Side-chain substitutions in a nanobody modelled against a Psychrobacillus DUF3006 protein

The starting design was a nanobody (VHH) that sat with its CDR3 along the strands of a DUF3006 family protein from Psychrobacillus, while CDR1, CDR2 and nearby framework residues covered an adjoining surface. All structures and binding effects described here were computed, and only experiments could confirm them.

Target sequence, possibly a single domain of the protein: MKKTYTLDRFDNFFGVFLLRSDESEQLLIPNGLIDNSIKEGDIVEIQKTEYSYDIALLKEETEQIKDKESSLLDQLKNNK

Starting nanobody sequence: QVQLQESGGGLVQAGGSLRLSCTYSGQISDILLFGWFRQAPGKERETVATILKRSGKPQYADAVKGRFTISRDNAKDTVYLEMNSLKPEDTAVYYCASMKYPLGNSAWDNWGQGTQVTVSS

Predicted structure:
């Protein structure tokens, strides 16, 4: 079963993933199981495996969120 | 069901060393991660170190990096915390805990009873 998460933050121990359908649900994945290419703010699909997690970057969705944030920041700067 | 039992706490002078042990038993096949935690009086419990059960890869809180080492001995079903260069601020009850593989809200599922570490100046 695959679910879609946002990587909210890293701490010293975990990447903290928020379920996109319900952000009150947090999945903590040990940093050692997260590929270094995955960054805070990335949108990913996660599936539990027998020994780890398969974490797949949803690149198109991630870029759409980045574009929305950049556009909002530009609007705020221009209105000030 | 997983049982965890800490040992090795005690009184030590600043600059000294202690090794804590956490013996685990029961249904351990689903364990993803072990952790050492500590709680000083009047403070929130904090994560000190973690170790992945399969790979043995460790992680540490900034306050203990270079001084503490977490390790695991598969033959003895034991996780260790080697504490060196101890400081009075390391005084706390230390807990061992385990986390299973979640797909949902993550939780530290099992806890030991704790062992007191007191570092005198």
């Amino acid at each position: 079963m695959k679910k879609t998460y946002t990587l909210d933050r890293f701490d010293n121990f975990f990447g903290v993933f928020l379920l996109r359908s319900d952000e009150s649900e947090q999945l903590l994945i040990p940093n050692g199981l997260i590929d270094n290419s995955i960054k805070e703010g990335d949108i990913v699909e996660i599936q539990k495996t027998e020994y780890s997690y398969d974490i797949a970057l949803l690149k198109e969705e991630t870029e759409q969120i980045k574009d929305k944030e950049s556009s909002l920041l530009d609007q705020l700067k221009n209105n000030k | 069901q997983v049982q965890l039992q800490e040992s090795g706490g005690g009184l030590v002078q600043a600059g000294g060393s202690l090794r804590l042990s956490c013996t685990y038993s029961g249904q351990i096949s689903d364990i993803l991660l072990f952790g050492w935690f500590r709680q000083a009086p009047g403070k929130e419990r904090e994560t000190v170190a973690t170790i992945l059960k399969r790979s043995g890869k460790p992680q540490y809180a900034d306050a203990v990096k270079g001084r503490f080492t977490i390790s695991r001995d598969n033959a003895k079903d034991t996780v260790y915390l080697e504490m060196n260069s101890l400081k009075p601020e390391d005084t706390a009850v230390y807990y061992c805990a385990s986390m299973k593989y979640p797909l949902g809200n993550s939780a530290w599922d099992n806890w030991g009873q704790g062992t007191q570490v007191t570092v005198s100046s």

Residues are numbered sequentially along each chain, not by an antibody scheme. The binder's Leu32, Leu33 and Leu52 gathered around target Pro30. Binder Thr47, Thr50, Gln59 and Ala61 lay against target Phe13, and binder Leu33, Met99 and Trp108 against target Phe14. CDR3 reached from target Glu25–Leu28 across to Lys48–Tyr53.

The first design carried N105K. Binder Asn105 had rested on target Glu25 and hydrogen-bonded to the backbone of Gln26. Predicted binding resembled that of the starting design, which remained the current lead. The lysine only grazed those residues, forming no salt bridge with Glu25, so the asparagine's hydrogen bond appeared dispensable.

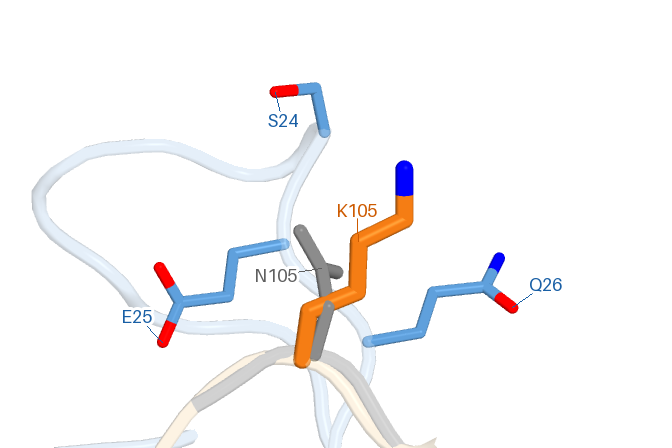
N105K beside target Ser24, Glu25 and Gln26, with the old side chain gray, the new one orange and target residues blue. Here and below, any dashes link polar atoms that lie close in one sampled model; the text goes by what most predictions agree on, which may be fewer bonds.

The next design combined L103A and S106L. Binder Leu103 had touched target Lys48, while Ser106 had made a backbone-to-backbone hydrogen bond with target Gln26, bonded to the Leu28 backbone and lain against that residue. The predicted outcome was a loss of engagement, and no reliable pose emerged. Leucine lacks serine's hydroxyl and alanine offers less surface than leucine, so either change could have been responsible.

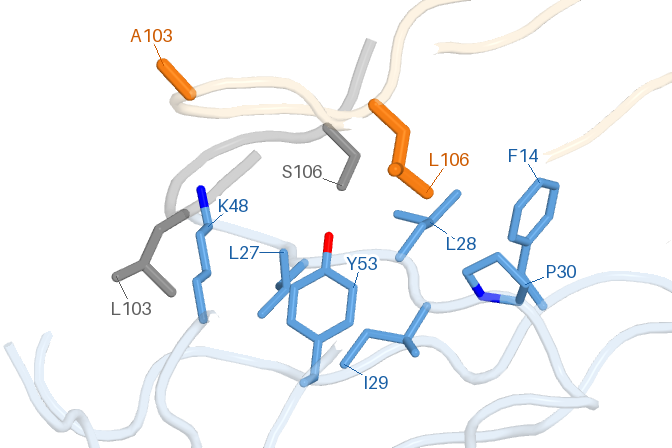
L103A and S106L near target Leu27, Leu28 and Lys48.

P102A was then paired with S106P. Binder Pro102 had lain against target Leu27 and hydrogen-bonded through its backbone to Tyr53, and Ser106 had held target Gln26 and Leu28. Predicted affinity was lower than for the current lead, and the binder could not be placed with certainty. Proline has neither a hydroxyl nor a backbone NH, which may have disrupted the bonding at 106, although that substitution was not isolated.

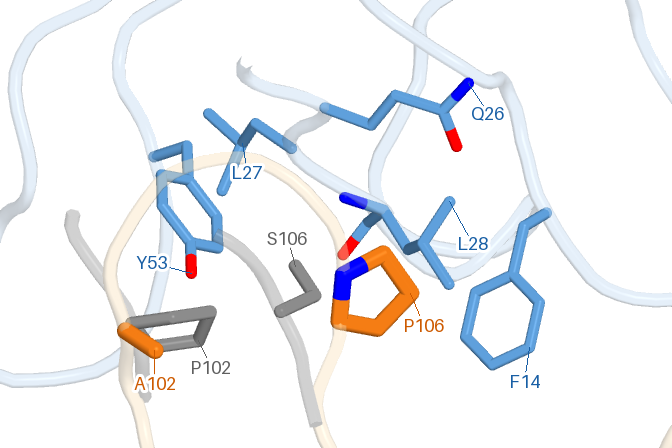
P102A and S106P, laid onto the earlier pose, near target Gln26, Leu27, Leu28 and Tyr53.

L33R and L52V altered binder leucines that had both touched target Pro30, with Leu33 also reaching target Phe14 and Leu52 reaching target Gly32 and Leu33. The computed effect on binding was strongly negative, with no dependable pose. A charge and a shorter side chain introduced together plausibly spoiled this nonpolar patch.

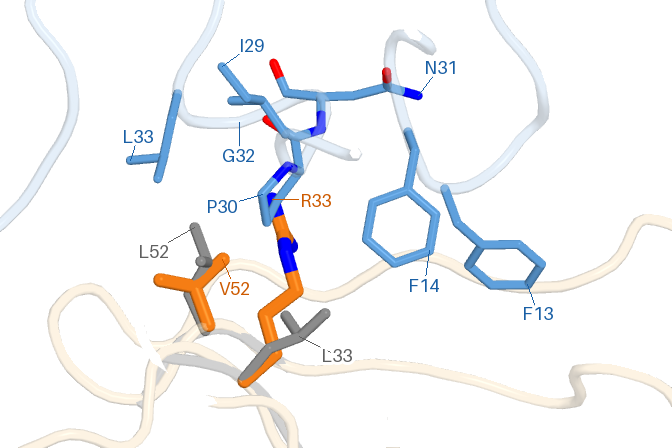
L33R and L52V, laid onto the earlier pose, near target Phe14, Pro30, Gly32 and Leu33.

Another design joined Y101H with L103V. Binder Tyr101 had lain against target Lys48, Tyr51, Ser52 and Tyr53, with hydrogen bonds to Lys48 and the Tyr51 backbone, and Leu103 had also met Lys48. The model suggested that the pair hindered recognition, and it left the pose unresolved. Both replacements reduced the nonpolar surface facing Lys48, but their effects could not be separated.

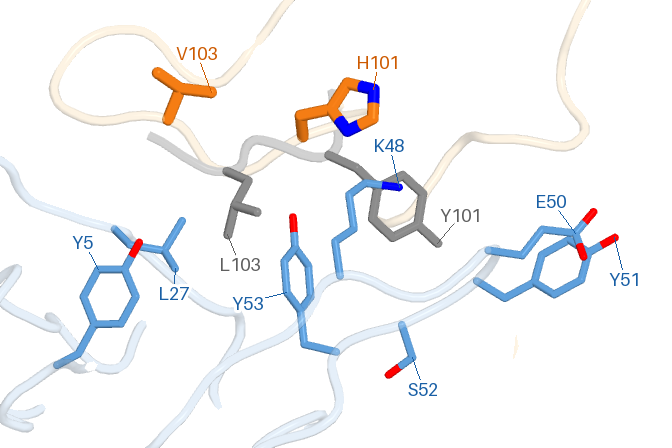
Y101H and L103V near target Lys48, Tyr51, Ser52 and Tyr53.

L52N alone replaced the binder leucine that met target Pro30, Gly32 and Leu33. The modelled complex weakened greatly and had no well-defined arrangement. Asparagine is close to leucine in size but polar, which suggested that this site needed a hydrophobic side chain.

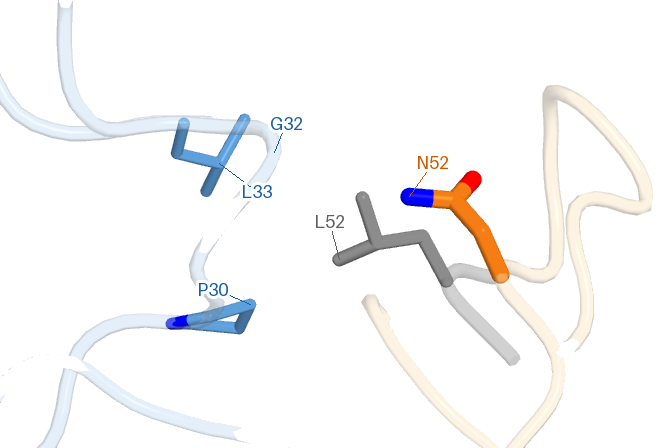
L52N beside target Pro30, Gly32 and Leu33.

Y101P and G104V changed the binder tyrosine lying along target Lys48 and Tyr51–Tyr53, and a glycine that only skimmed target Glu25–Leu27. Predicted binding matched that of the current lead, so neither was kept. Pro101 still met target Lys48 and Tyr53, and Val104 made little contact. Binder Leu32 gained contact with target Leu33, while Ser106 lost its hold on target Leu28. Gains and losses may have cancelled.

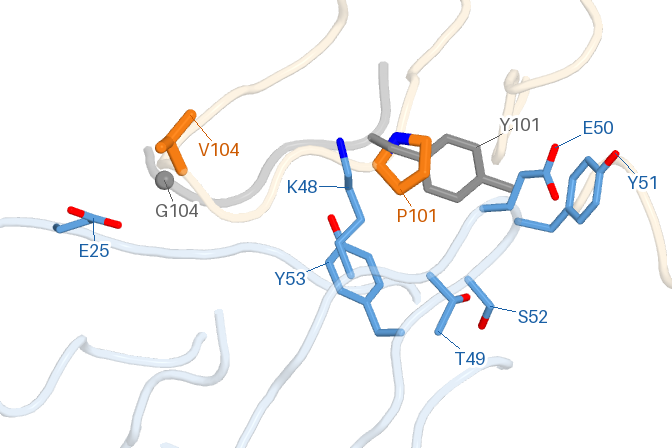
Y101P and G104V near target Glu25, Lys48, Tyr51 and Tyr53.

P102A was next combined with L103M. Binder Pro102 had contacted target Leu27 and Tyr53, and Leu103 only Lys48. The predicted outcome was improved engagement, and this design became the current lead. Ala102 gave up Leu27 but kept the backbone bond to Tyr53. Met103 reached target Lys3, Ile46, Gln47, Lys48 and Tyr53, and its backbone bonded to Lys3. The long, flexible methionine probably fitted better between these strands, though removing the neighbouring proline may have helped it get there.

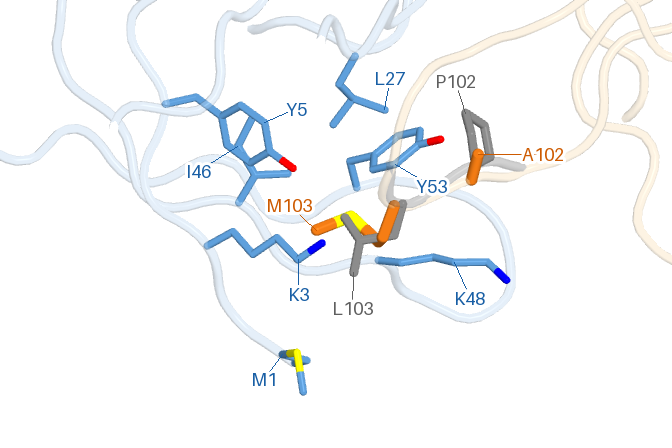
P102A and L103M among target Lys3, Leu27, Ile46, Lys48 and Tyr53.

L32K and L33I followed. Both binder leucines had rested on target Pro30, and Leu33 also on Phe14. Predicted affinity was much lower than for the current lead, and no trustworthy pose was found. A charge beside the proline or altered branching beside the phenylalanine could each have disturbed the fit.

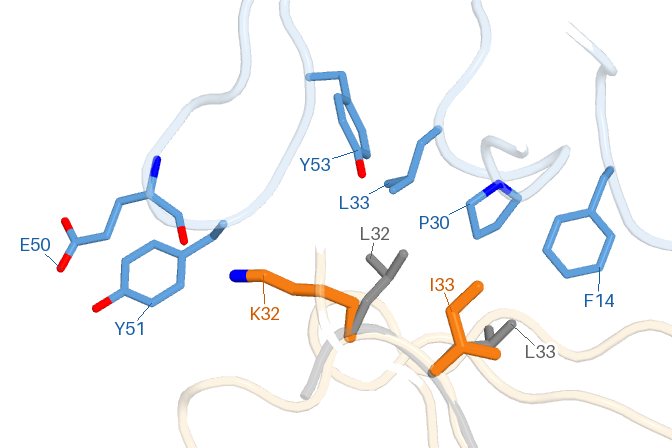
L32K and L33I, laid onto the earlier pose, near target Phe14, Pro30 and Leu33.

K53Y changed a binder CDR2 lysine that had no persistent contact with the target. The computed effect on binding was positive, and the substitution joined the current lead. The tyrosine made no lasting contact either, and the hydrogen bonds from binder Tyr60 and Asp62 to target Asn12 disappeared. The contacts therefore did not explain the gain.

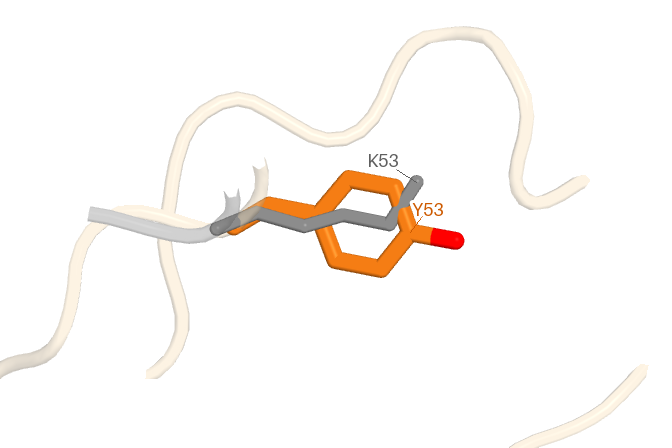
K53Y, with no target residue close enough to be drawn.

T50E was introduced with Y101W. Binder Thr50 had touched target Phe13, while Tyr101 had covered target Lys48 and Tyr51–Tyr53 and bonded to the Tyr51 backbone. The model suggested poorer recognition than by the current lead. Glu50 met both Phe13 and Phe14, and Trp101 extended to target Thr49 and Glu50, bonding to the Ser52 backbone. Binder Arg54 gained a hydrogen bond to target Tyr51, and Met103 reached target Tyr5 but lost its bond to Lys3. Burying a carboxylate against phenylalanines may have outweighed the added contact, although the tryptophan could also have been responsible.

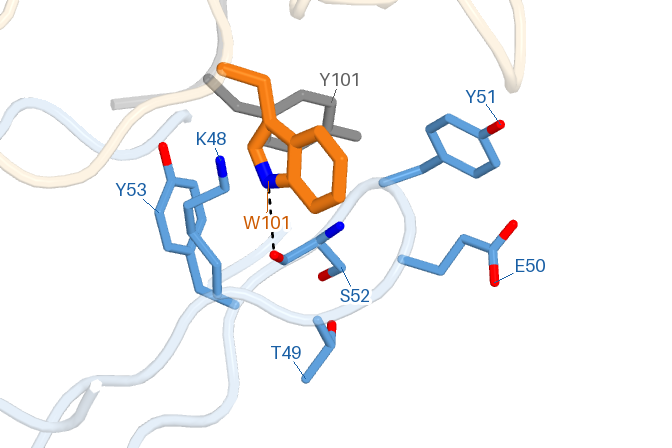
Y101W beside target Lys48 through Tyr53.

L33I and L52F returned to the binder leucines flanking target Pro30, which had also touched target Phe14 and Leu33, respectively. The modelled complex weakened sharply and lacked a credible pose. Both replacements were hydrophobic, so shape seemed to matter as well as polarity in this patch.

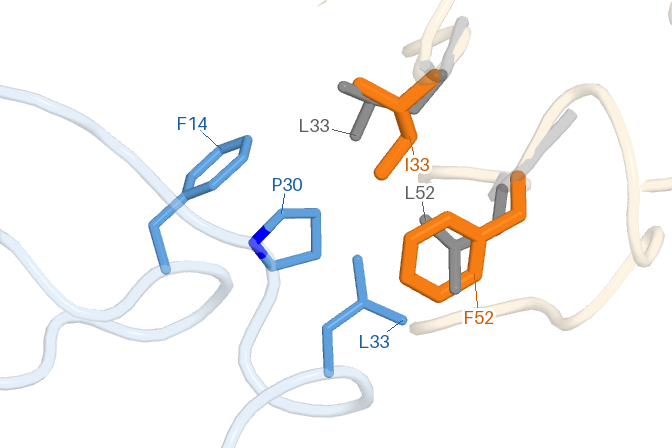
L33I and L52F near target Phe14, Pro30 and Leu33.

M103G and S106A trimmed the binder methionine that spanned target Lys3, Ile46–Lys48 and Tyr53, and the serine that bonded to target Gln26 and Leu28 and touched Leu27. Predicted binding fell far behind that of the current lead, with the placement uncertain. Losing the methionine side chain and serine hydroxyl together probably loosened CDR3 on both sides.

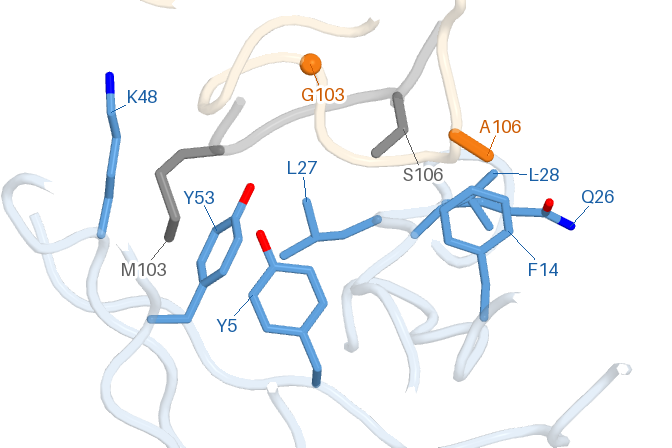
M103G and S106A, laid onto the earlier pose, near target Gln26, Leu28, Lys48 and Tyr53.

Y101P was then made alone, replacing the binder tyrosine that covered target Lys48 and Tyr51–Tyr53 and bonded to the Tyr51 backbone. The predicted outcome was an improvement, and this became the current lead. Proline touched the same residues without that bond. Binder Met103 exchanged its bond to target Lys3 for contact with Tyr5, and the bonds from binder Tyr60 and Asp62 to target Asn12 returned. Proline may have stiffened the loop in a suitable shape. Its earlier neutral showing had come with G104V and different neighbours at 102 and 103.

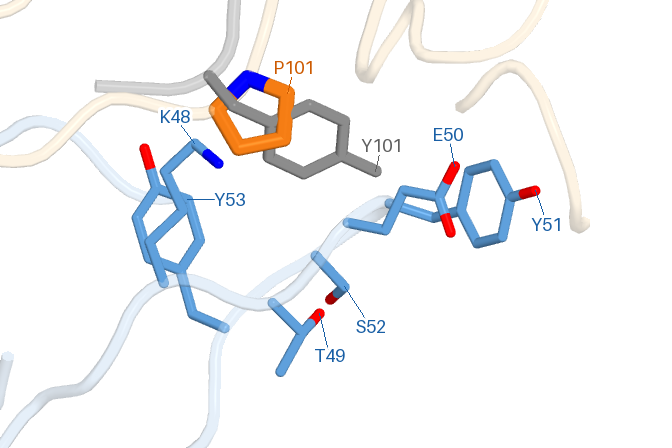
Y101P beside target Lys48, Tyr51, Ser52 and Tyr53.

K57V replaced a binder lysine that had leaned on target Gly32. Predicted affinity was about the same, and the current lead stood. Valine made no sustained contact, suggesting that this peripheral interaction contributed little.

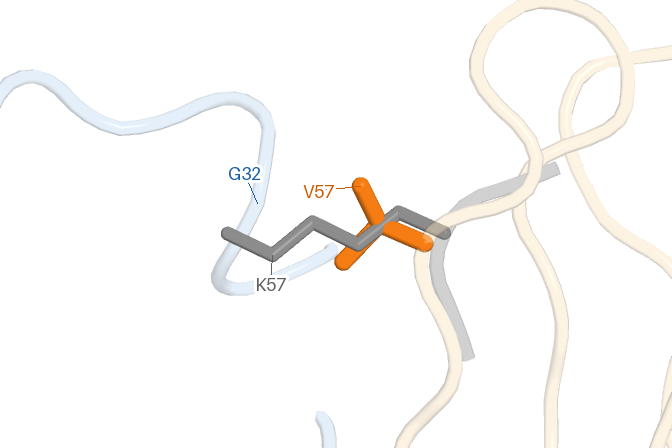
K57V near target Gly32.

P58A was paired with A102T. Binder Pro58 had no stable target contact, and Ala102 had bonded through its backbone to target Tyr53. The computed effect on binding was flat, and neither was adopted. Ala58 stayed clear of the target and Thr102 kept the bond. Binder Met103 regained its bond to target Lys3 while Pro101 lost contact with target Ser52, perhaps an even exchange.

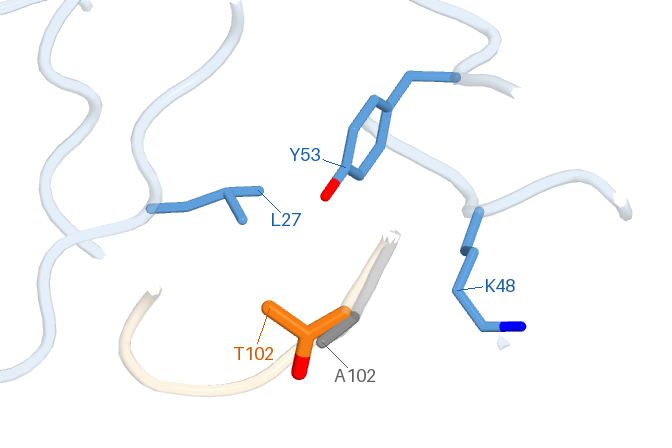
A102T near target Leu27, Lys48 and Tyr53.

L32R alone altered a binder leucine that had rested on target Pro30 and Leu33. The model suggested greatly impaired recognition and gave no convincing pose. Together with the earlier design containing L32K, this implied that a long, positively charged side chain suited the nonpolar site poorly.

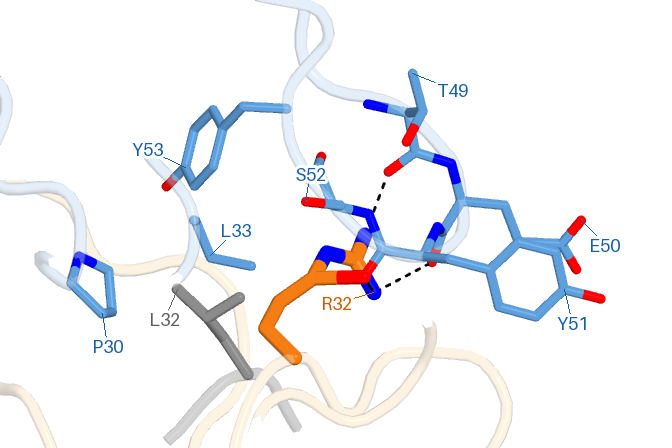
L32R near target Pro30, Leu33 and Tyr51.

A102T was also made by itself, at the binder alanine whose backbone bonded to target Tyr53. The modelled complex held about as well as before, and the current lead was retained. The bond persisted, and the same small shifts at binder Met103 and Pro101 recurred. An interaction made through the backbone could apparently accommodate either small side chain.

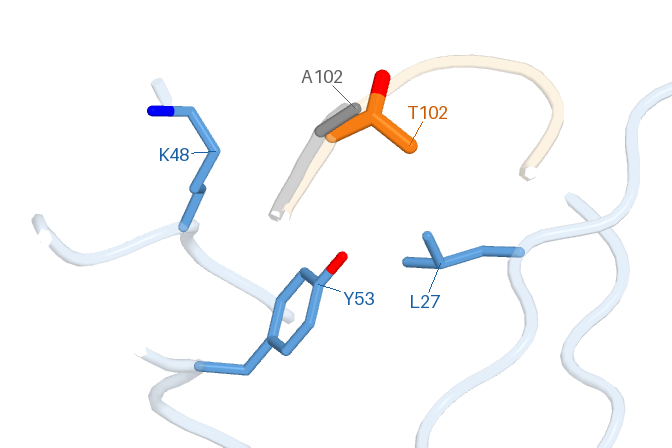
A102T alone, near target Leu27, Lys48 and Tyr53.

L33Y and L52R replaced the binder leucine on target Phe14 and Pro30 and the one on target Pro30, Gly32 and Leu33. Predicted binding trailed that of the current lead by a wide margin, and no clear pose was obtained. Added bulk and charge probably disrupted the close nonpolar fit.

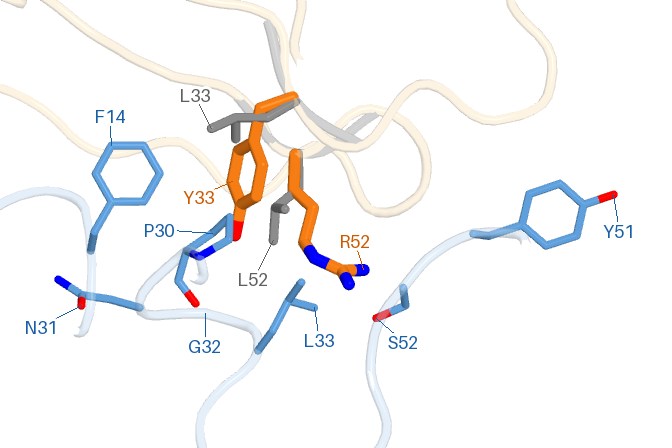
L33Y and L52R, laid onto the earlier pose, near target Phe14, Pro30, Gly32 and Leu33.

The best design overall carried K53Y, Y101P, P102A and L103M. It was predicted to bind far better than the starting design, with moderate confidence in the modelled interface.

Final nanobody sequence: QVQLQESGGGLVQAGGSLRLSCTYSGQISDILLFGWFRQAPGKERETVATILYRSGKPQYADAVKGRFTISRDNAKDTVYLEMNSLKPEDTAVYYCASMKPAMGNSAWDNWGQGTQVTVSS

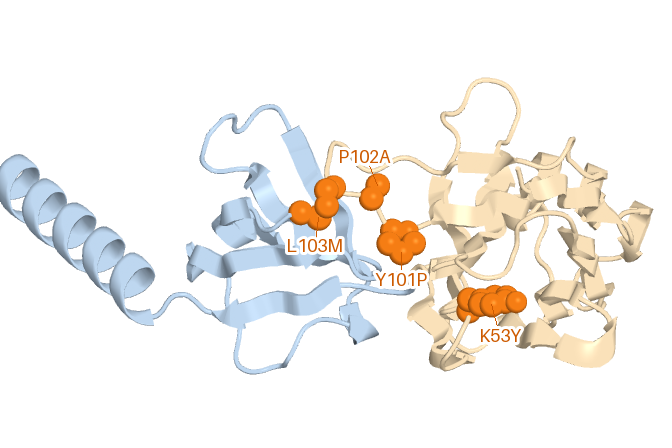
The final complex, with the target pale blue, the binder pale orange and the side chains that differ from the start as orange spheres.

Taken together, the predictions favored leucines at binder positions 32, 33 and 52, around target Pro30, Phe14 and Leu33. Every design that altered them fared far worse, whether it introduced charge, polarity or another hydrophobic shape, although position 33 was never changed alone. In CDR3 they favored a compact proline at 101 against target Lys48 and Tyr51–Tyr53, alanine or threonine at 102 with its backbone bonded to Tyr53, and a long, flexible methionine at 103 reaching Lys3, Tyr5 and Ile46. They also favored keeping the small, hydrogen-bonding Ser106 beside target Gln26 and Leu28. Shortening 103, replacing 106 and placing an acid at 50 against target Phe13 and Phe14 appeared best avoided, though each was seen only in combination. Tyrosine at binder position 53 was preferred for reasons the contacts did not reveal, while positions 57, 58 and 105 tolerated the substitutions tried.